An antibody Fv against an Fe2+/Zn2+ uptake regulation protein

The starting design is an antibody Fv that sits across helices and loops of its target, an Fe2+/Zn2+ uptake regulation protein from Flavobacteriales. All structures and binding effects here are computed, and none is measured.

Target sequence: MNAEALLKSHGLRKTAGRLAVLALFSKEGKALSHSELQDGVTENVDRVTLYRILESFEQKGILHKVPDDQVSVKYALCDHEHEVGEAHSDNHAHFKCRVCGDTVCLDDSEIPQIQVPKGYVVEGSLLLISGLCAKCA

Starting design: VH: QVQLVESGPGLVQPSQSLSITCTVSGFPLSKYEIHWVRQSPGKGLEWLGVILVLEITYYNAAFISRLSITKDNSKSQVFFKMNSLQPNDTAVYYCDRADVRYRYERYWGQGTLVTVSA VL: DVLMTQSPLSLPVSLGDQASISCRSSQTLLRSNGSNYLEWYLQKPGQSPKLLIYKGSNRAYGVPDRFSGSGSGTDFTLKISRVEAEDLGVYYCFQNILYPSTFGGGTKLEIK

Predicted starting complex, target first:
């Protein structure tokens, strides 16, 4: 699925700013913060517009938030090529490298089910694995 | 196991179009970006363009009016087309894959020589 | 477009010498994430280019530790601590911070 088709399938018009955000995620292959996106987007997209793009992409399921062990929020591109109909954001683990700080999706993994106490209602799970990525090992 | 192979016409007449196919194996084309680079005889490397995972393309400004890069993920093939060739377009043409997810490696094809007759 | 200027164009050496190759960009290659989007390649005669250094200073897989990259922003250096015969060829720097991506003009490392 190309970028234009991806946007259309989620009810979004093609704009230079939206394409530039998708291009940066495609190029970097990792989770990106708002500041990294602001710095790296090749189209001149003001800060407010970038926030709106990220919010709409998350709402539509194009991006998901990465589990937060830090103050800053990061986003990652959802994998739509293999999982038609998954509307979620965080059904898989993420890996953070302690050396380079990159966070990537572990697309082929699922978060393990954990038994919770009686009467508790689970509304979500987050799993972040830390270590050394192949680039830093 | 990762392999890229360029297949091109060898000889092209002036003003004609060049079509090169990069056939890839050992990885899913849908998850990687492919760059195109050429090298004129006795000269340096020249970046021509890229097709990203979502089929977003960027081209060298000198080539943008006559260059088109497309792909077919199901066939594991990337298609390079350049119009209006001239003798100074004689070069070895390469496709290459960047890998940023697991290990920073670049995998290059062997290149294909394209000669534009004078 | 980002202009990449290499010096020298030709670098004659004796085996065992240290070699140093300079690359200068017309714009900063440093992003706010602290990464320099600068790569070094070696092309041996009759072969495709091979990645040596990425992000300015990180050795690619299988690259000997006699190769080192340094520098930041607009000025970068590739050093070879002891040149071996297998190191001969043409070295290129390459920026991938902005499209179009660009190569330097190349530095031929050759025997005196």
């Amino acid at each position: 699925m190309n970028a234009e088709a991806l946007l259309k399938s989620h009810g979004l018009r093609k704009t230079a700013g939206r394409l530039a955000v998708l291009a940066l995620f495609s190029k970097e292959g990792k989770a990106l913060s708002h500041s990294e996106l602001q710095d790296g987007v090749t189209e001149n997209v003001d800060r407010v517009t970038l926030y709106r793009i990220l919010e709409s992409f998350e709402q539509k399921g194009i991006l998901h938030k990465v589990p937060d062990d830090q103050v800053s929020v990061k986003y990652a591109l959802c994998d739509h090529e293999h999982e038609v109909g998954e509307a979620h954001s965080d059904n898989h683990a993420h890996f953070k490298c302690r050396v380079c700080g990159d966070t990537v999706c572990l697309d082929d993994s699922e978060i393990p089910q954990i038994q919770v106490p009686k009467g508790y209602v689970v509304e979500g799970s987050l799993l972040l694995i830390s270590g050394l990525c192949a680039k830093c090992a | 196991q990762v392999q890229l192979v360029e297949s091109g016409p060898g000889l092209v007449q002036p003003s004609q179009s060049l079509s090169i196919t990069c056939t890839v194996s050992g990885f899913p084309l849908s998850k990687y970006e492919i760059h195109w680079v050429r090298q004129s005889p006795g000269k340096g490397l020249e970046w021509l363009g890229v097709i990203l995972v979502l089929e977003i393309t960027y081209y060298n400004a000198a080539f943008i009016s006559r260059l088109s890069i497309t792909k077919d993920n199901s066939k594991s093939q990337v298609f390079f087309k350049m119009n209006s060739l001239q003798p100074n377009d004689t070069a070895v043409y390469y496709c290459d894959r960047a890998d940023v997810r697991y290990r920073y490696e670049r995998y290059w094809g062997q290149g294909t020589l394209v000669t534009v007759s004078a | 477009d980002v202009l990449m200027t290499q010096s020298p164009l030709s670098l004659p050496v004796s085996l065992g010498d240290q070699a140093s190759i300079s690359c200068r960009s017309s714009q900063t290659l440093l992003r706010s994430n602290g990464s320099n989007y600068l790569e070094w390649y070696l092309q041996k005669p009759g072969q495709s280019p091979k990645l040596l250094i990425y992000k300015g200073s990180n050795r690619a897989y299988g690259v000997p530790d006699r190769f080192s990259g340094s520098g930041s922003g607009t000025d970068f250096t590739l050093k070879i601590s002891r040149v071996e015969a297998e190191d001969l060829g043409v070295y290129y720097c390459f920026q991938n911070i902005l499209y179009p991506s660009t190569f330097g003009g190349g530095t031929k490392l050759e025997i005196k």

Numbering is sequential along each chain. Binder residues are marked VH or VL, and unmarked residues belong to the target.

In CDR-H2, VH Leu52, Leu54, Ile56 and Tyr58 cover a mostly nonpolar patch formed by Ala3, Leu6, Leu22, Ala23 and Ser26. In CDR-H3, VH Arg101 makes a salt bridge with Asp107, and VH Tyr104 lies against Lys135. CDR-L1 hydrogen-bonds to Glu28 and Asp39, while CDR-L3 meets Lys27. Each round alters the running best and is compared with it.

1. How would you characterise the impact of VH Y58M with VL Y99K on the bound state? It is predicted to be greatly destabilised. VH Tyr58 rests on Ala23 and VL Tyr99 on Lys27, and with both replaced the complex has no reliable pose. Losing two rings and bringing a lysine near Lys27 could each hurt, but the pair cannot tell us which matters.

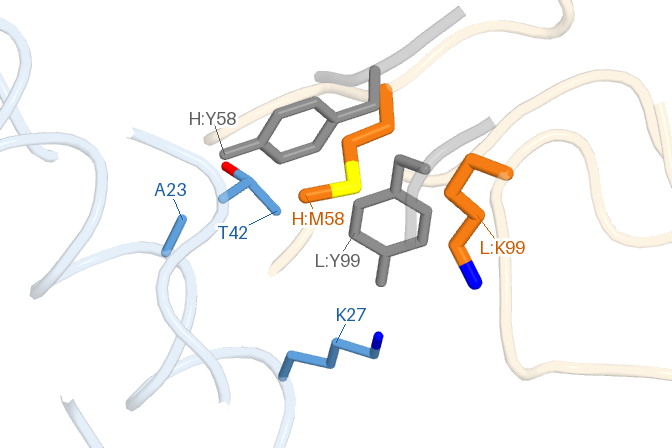
VH Y58M and VL Y99K near Ala23, Lys27 and Thr42, with old side chains gray, new ones orange and target residues blue. Here and below, any dashes link polar atoms that lie close in one sampled model; some don't hold up in repeat predictions, and the text doesn't count them.

2. Is the VH I56V/VL R31I variant a weaker or stronger partner for the target? Far weaker, the prediction suggests. VH Ile56 nestles against Ala3, Leu22 and Ala23, and VL Arg31 lies along Asp39, hydrogen-bonding to its backbone. The variant cannot be placed with confidence. Valine may underfill the nonpolar patch, and isoleucine has no side-chain donor to replace arginine's.

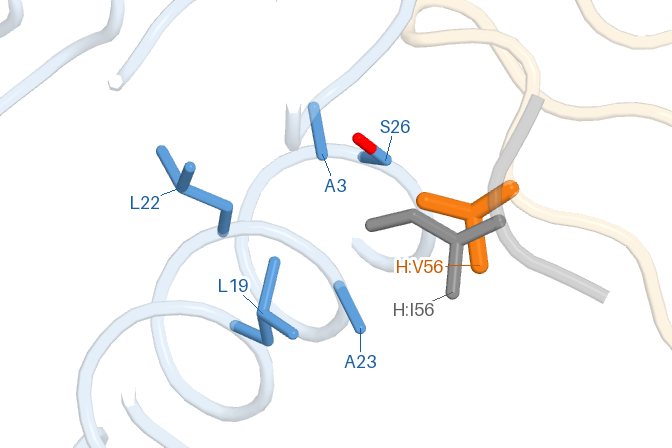
VH I56V with Ala3, Leu19, Leu22, Ala23 and Ser26.

3. Is VL R31F/S32L a neutral change as far as binding goes? No, it is predicted to be highly detrimental. Both original residues hydrogen-bond to Asp39, VL Ser32 through its backbone as well as its side chain. No trustworthy pose remains, perhaps because two greasy side chains suit this acidic surface poorly.

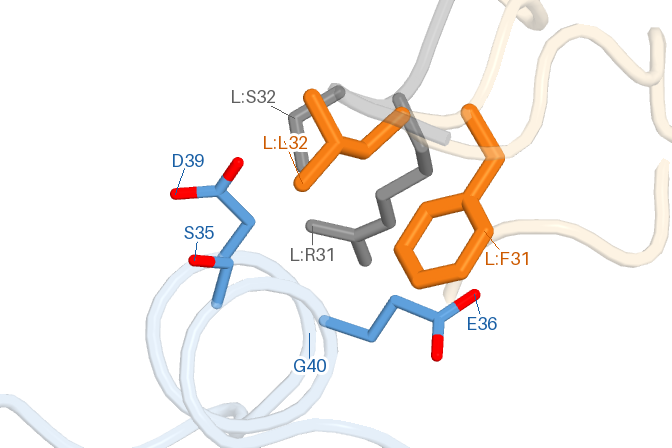
VL R31F/S32L with Ser35, Glu36, Asp39 and Gly40.

4. Should VL Y99T be avoided? Yes, predicted binding drops sharply. This single change removes the ring that lies against Lys27, and the pose becomes uncertain. An aromatic face makes a good seat for a long lysine side chain, and threonine is probably too short to provide one.

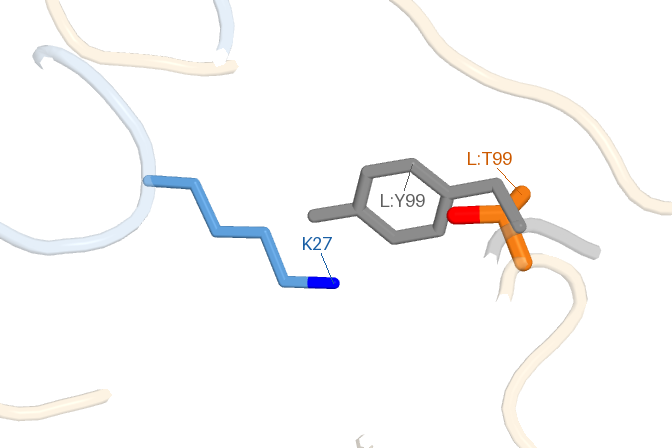
VL Y99T beside Lys27.

5. What does VL S32H/Y99Q do to the bound state? In the model it severely destabilises it. The change replaces the serine bonded to Asp39 and the tyrosine against Lys27, leaving no dependable pose. Round 4 suggests that losing the tyrosine could be enough, so we learn little about histidine.

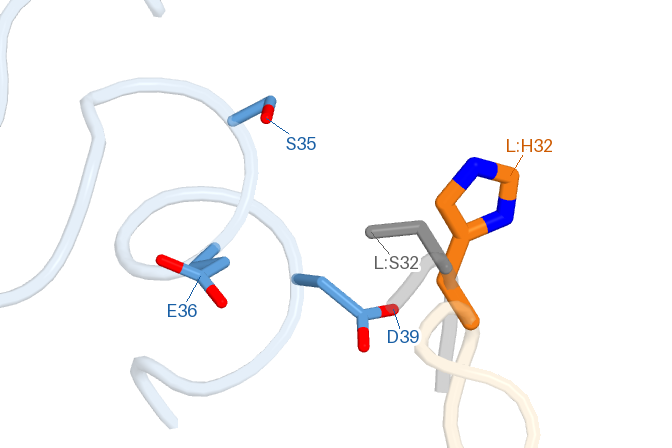
VL S32H with Ser35, Glu36 and Asp39.

6. Does VL R31S/S32Y make a weaker or a stronger partner? A much weaker one is predicted. Both side chains that bond to Asp39 are replaced, and the complex finds no convincing arrangement. Serine lacks arginine's reach and charge, though the bulky tyrosine may also contribute. The starting design is still the running best.

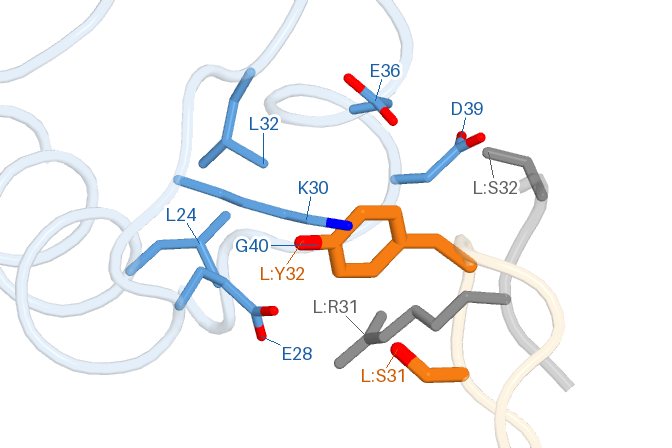
VL R31S/S32Y amid target residues including Glu28, Glu36, Asp39 and Gly40.

7. Is VH V53M/V100T neutral for binding? No, it is predicted to be beneficial, and it becomes the running best. VH Val53 only brushes Ser26, whereas methionine settles against Ser26 and Leu77 and makes a backbone hydrogen bond to Ser26. VH Thr100, like the valine before it, just grazes Lys27, Glu28, Gly29 and Lys135. Methionine's longer reach is a plausible cause, but neither change is tested alone.

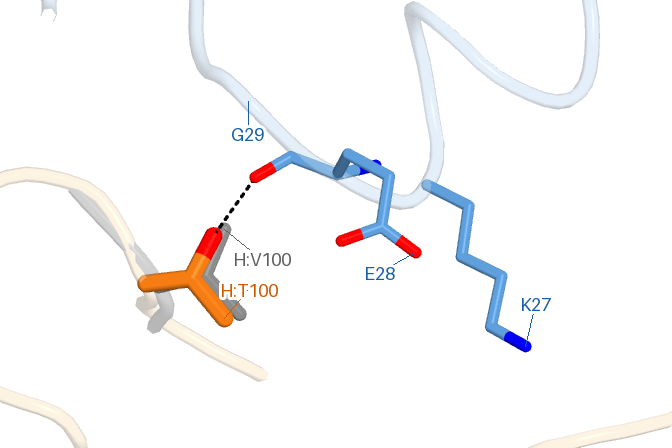
VH V100T with Lys27, Glu28 and Gly29.

8. Is VH Y102G a change to avoid? Yes, computed binding falls. The tyrosine lightly touches Ala134 and Lys135, and glycine keeps only the slight contact with Lys135. VH Arg101 gains packing on Gly29, but a salt bridge from VH Lys31 to Asp79 disappears. Glycine may loosen CDR-H3, which would explain why so lightly engaged a position matters.

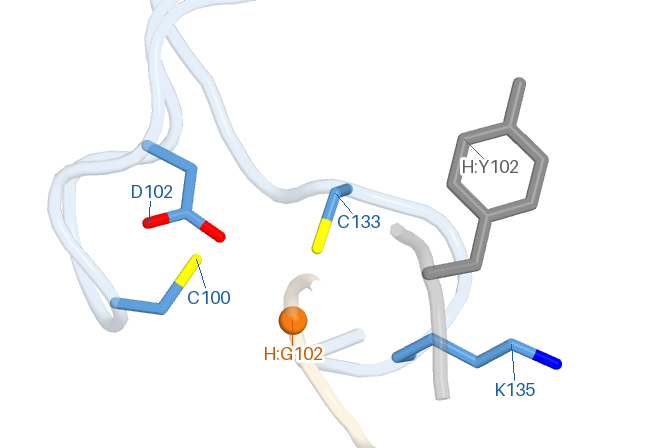
VH Y102G with Cys100, Asp102, Cys133 and Lys135, the old binder laid onto the new pose.

9. How does VH A98L affect the bound state? It is predicted to stabilise it, and the change is carried forward. Neither alanine nor leucine makes a steady target contact here, yet VH Tyr102 now sits firmly against Ala134. Leucine may support CDR-H3 from its base, although the contacts do not establish this.

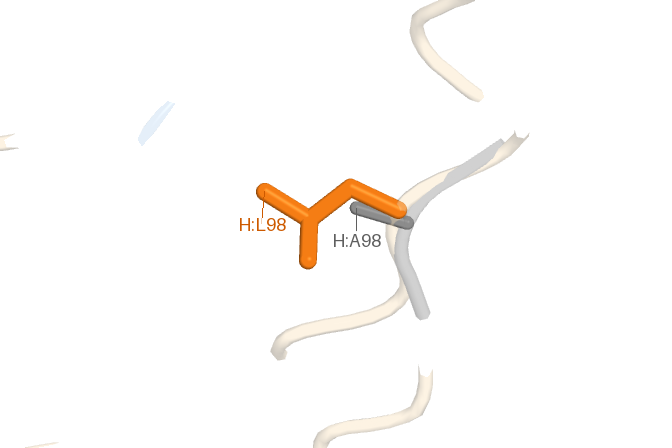
VH A98L, with no target residue close enough to be drawn.

10. Is the VH Y58L variant a weaker or stronger partner? Much weaker, by prediction. Replacing the tyrosine on Ala23 is enough to leave the pose unresolved. Leucine is hydrophobic too, so the site probably needs the ring's breadth or shape, which also fits the methionine result in round 1.

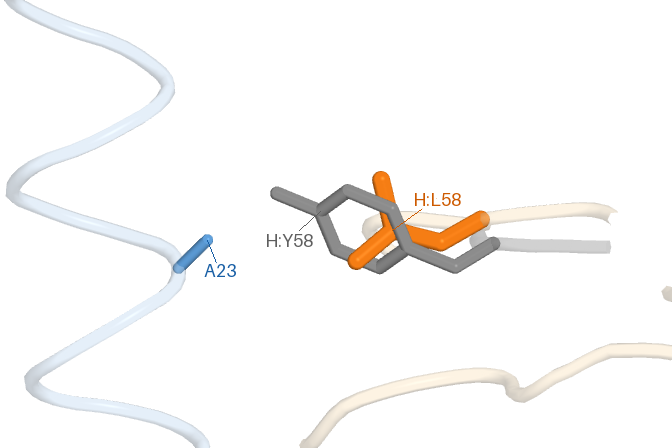
VH Y58L beside Ala23.

11. Is VH Y104R with VL S32Q a neutral change? No, it is expected to be very detrimental. VH Tyr104 lies against Lys135, but arginine only skims Lys135 and Ala134. VL Gln32 keeps the packing and backbone bond to Asp39 while losing serine's side-chain bond. Elsewhere, VH Thr100 loses the hydrogen bonds it makes to Glu28 and Lys135 in the running best, VL Asn33 leaves Glu36, and VL Lys55 comes close to Lys135. Crowding positive charge around that lysine may be part of the cost.

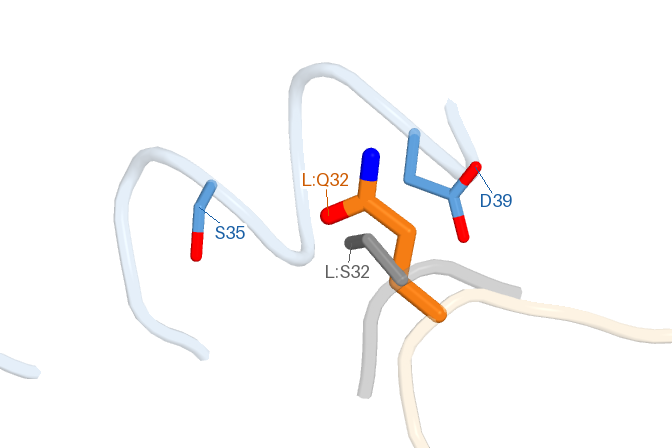
VL S32Q with Ser35 and Asp39.

12. Should VL S32Y/Y37R be avoided? Yes, modelled binding declines. VL Tyr32 packs against Ser35 and Asp39 and keeps only the backbone bond to Asp39. VL Arg37 trades tyrosine's hydrogen bond and packing on Glu28 for a salt bridge. VL Arg31 likewise swaps packing for a salt bridge at Asp39, and VL Asn96 gains a bond to Lys27. However, VL Ile97 loses its backbone bond to Lys27, and VL Asn33 its contact with Glu36. The new charge pairs apparently do not repay the lost fit.

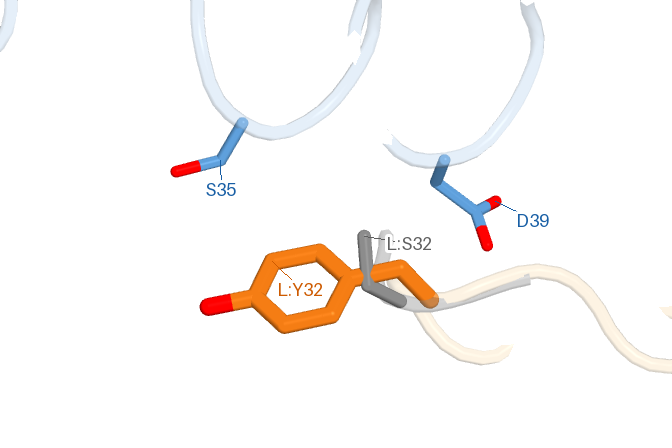
VL S32Y with Ser35 and Asp39.

13. How would you describe the effect of VH Y58A with VL R31D on the bound state? The calculation has it strongly destabilised, with no credible pose. Alanine removes the ring from Ala23, and aspartate puts a negative charge where arginine meets Asp39. Repulsion is plausible, but after round 10 the missing tyrosine could explain the result alone.

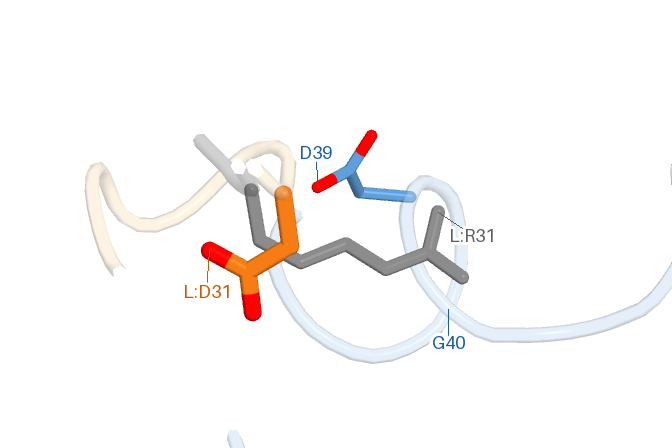
VL R31D with Asp39 and Gly40, the variant laid onto the earlier design's pose.

14. Does VL N96T give a weaker or stronger partner? Weaker, it appears from the model. Threonine keeps asparagine's backbone hydrogen bond to Lys27, so the cost seems indirect. VL Arg31 ends up near the like-charged Lys27, and VL Asn33 no longer rests on Glu36. Asparagine may help hold neighbouring CDR-L1 in place.

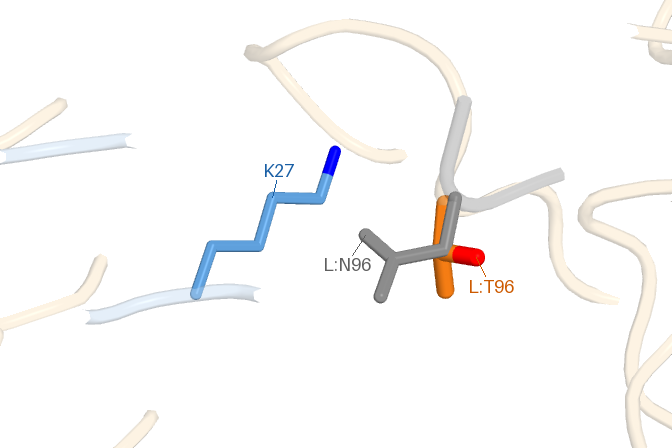
VL N96T beside Lys27.

15. Does VH E33N with VL S32R leave binding unchanged? No, it is predicted to help, and this variant becomes the running best. VH Glu33 hardly reaches Ser26 and Lys27, whereas asparagine can donate a hydrogen bond and makes one to the Ser26 backbone. VL Arg32 gives up serine's side-chain bond but keeps the packing and backbone bond to Asp39, and its charge may suit the acidic surroundings. VH Tyr102 shifts from Ala134 to Val104 and bonds to the Cys105 backbone. VL Asn33 gains a bond to Glu36, while VL Ile97 loses its bond to Lys27. The credit belongs to the pair.

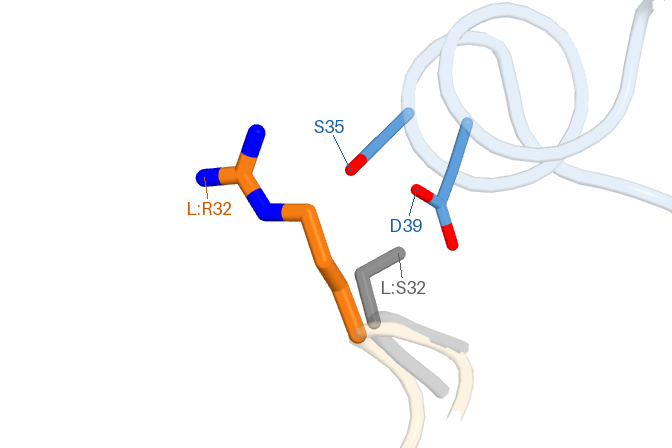
VL S32R with Ser35 and Asp39.

16. Should VH Y104W with VL R31K be avoided? Not necessarily, since predicted binding is about the same, though the pair is not carried forward. Tryptophan lies against Lys135 as tyrosine does, and lysine reproduces arginine's packing and hydrogen bond at Asp39. VL Lys55 adds a salt bridge to Asp102 without a net gain. Keeping a ring at one site and a long, positive side chain at the other seems sufficient.

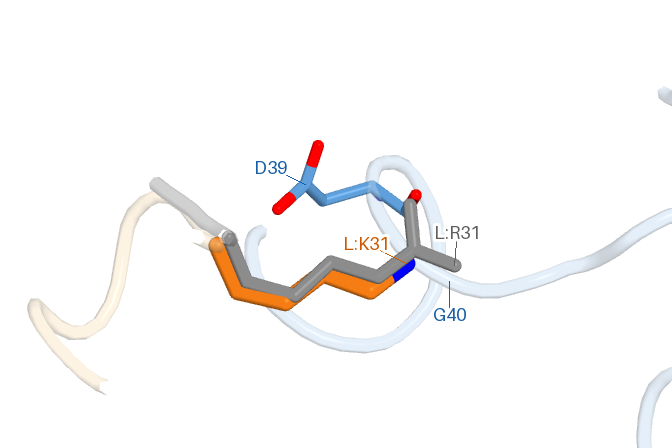
VL R31K with Asp39 and Gly40.

17. What is the impact of VH N33F on the bound state? It is predicted to be heavily destabilised. Phenylalanine presses against Ser26 and Lys27 but cannot make asparagine's bond to the Ser26 backbone. VH Leu52 shifts from Ala23 to Lys27, VH Arg101 loses its packing on Val104, and VL Arg31 its packing on Asp39. VL Ile97 does regain its bond to Lys27, but the ring seems to disturb the fit across both chains.

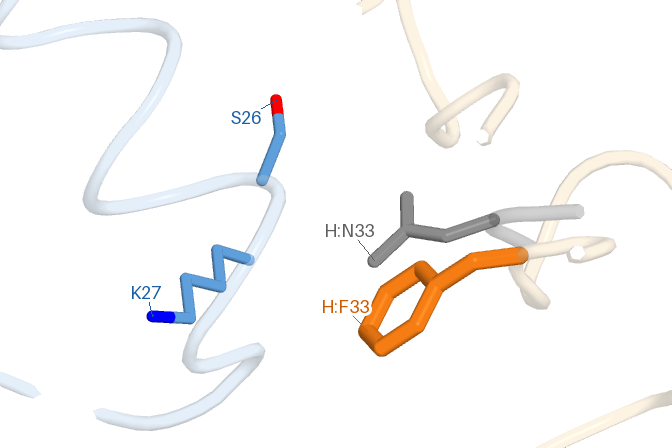
VH N33F with Ser26 and Lys27.

The best design overall comes from round 15 and carries VH E33N/V53M/A98L/V100T and VL S32R. It is predicted to bind far better than the starting design, and its interface is modelled with confidence.

Final design: VH: QVQLVESGPGLVQPSQSLSITCTVSGFPLSKYNIHWVRQSPGKGLEWLGVILMLEITYYNAAFISRLSITKDNSKSQVFFKMNSLQPNDTAVYYCDRLDTRYRYERYWGQGTLVTVSA VL: DVLMTQSPLSLPVSLGDQASISCRSSQTLLRRNGSNYLEWYLQKPGQSPKLLIYKGSNRAYGVPDRFSGSGSGTDFTLKISRVEAEDLGVYYCFQNILYPSTFGGGTKLEIK

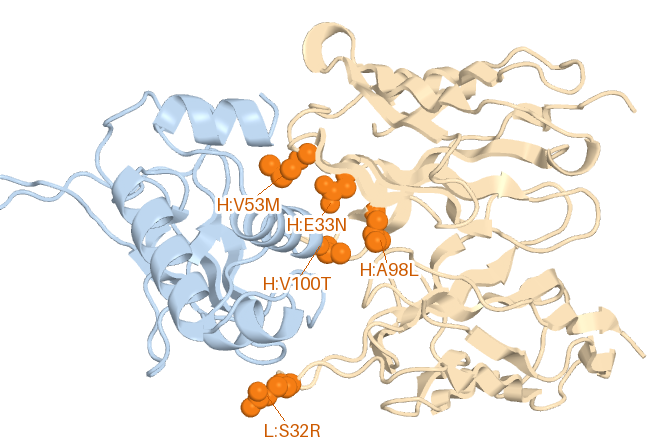
The whole final complex, with the target pale blue, the binder pale orange and side chains that differ from the start as orange spheres.

So what does this target want from a binder? On its helical patch, the predictions favor nonpolar cover from VH Leu52, Met53, Leu54 and Ile56, with a small hydrogen-bond donor, VH Asn33, at the Ser26 backbone. They favor tyrosine at VH 58 against Ala23 and at VL 99 against Lys27, since a single substitution at either costs the pose.

In CDR-H3, they favor VH Leu98 behind the interface, VH Thr100 bonding to Glu28 and Lys135, VH Arg101 paired with Asp107, VH Tyr102 on Val104 and Cys105, and an aromatic ring at VH 104 against Lys135. Along the acidic stretch from Glu28 to Asp39, they favor arginine or lysine at VL 31, with VL Arg32, Asn33 and Tyr37, while VL Asn96 holds Lys27 through its backbone. Several of these preferences rest on paired changes and are therefore less certain.

The predictions argue against phenylalanine at VH 33, glycine at VH 102 and threonine at VL 96. More tentatively, they discourage nonpolar, short or acidic side chains at VL 31, extra positive charge beside Lys135, and giving up close packing to gain a salt bridge.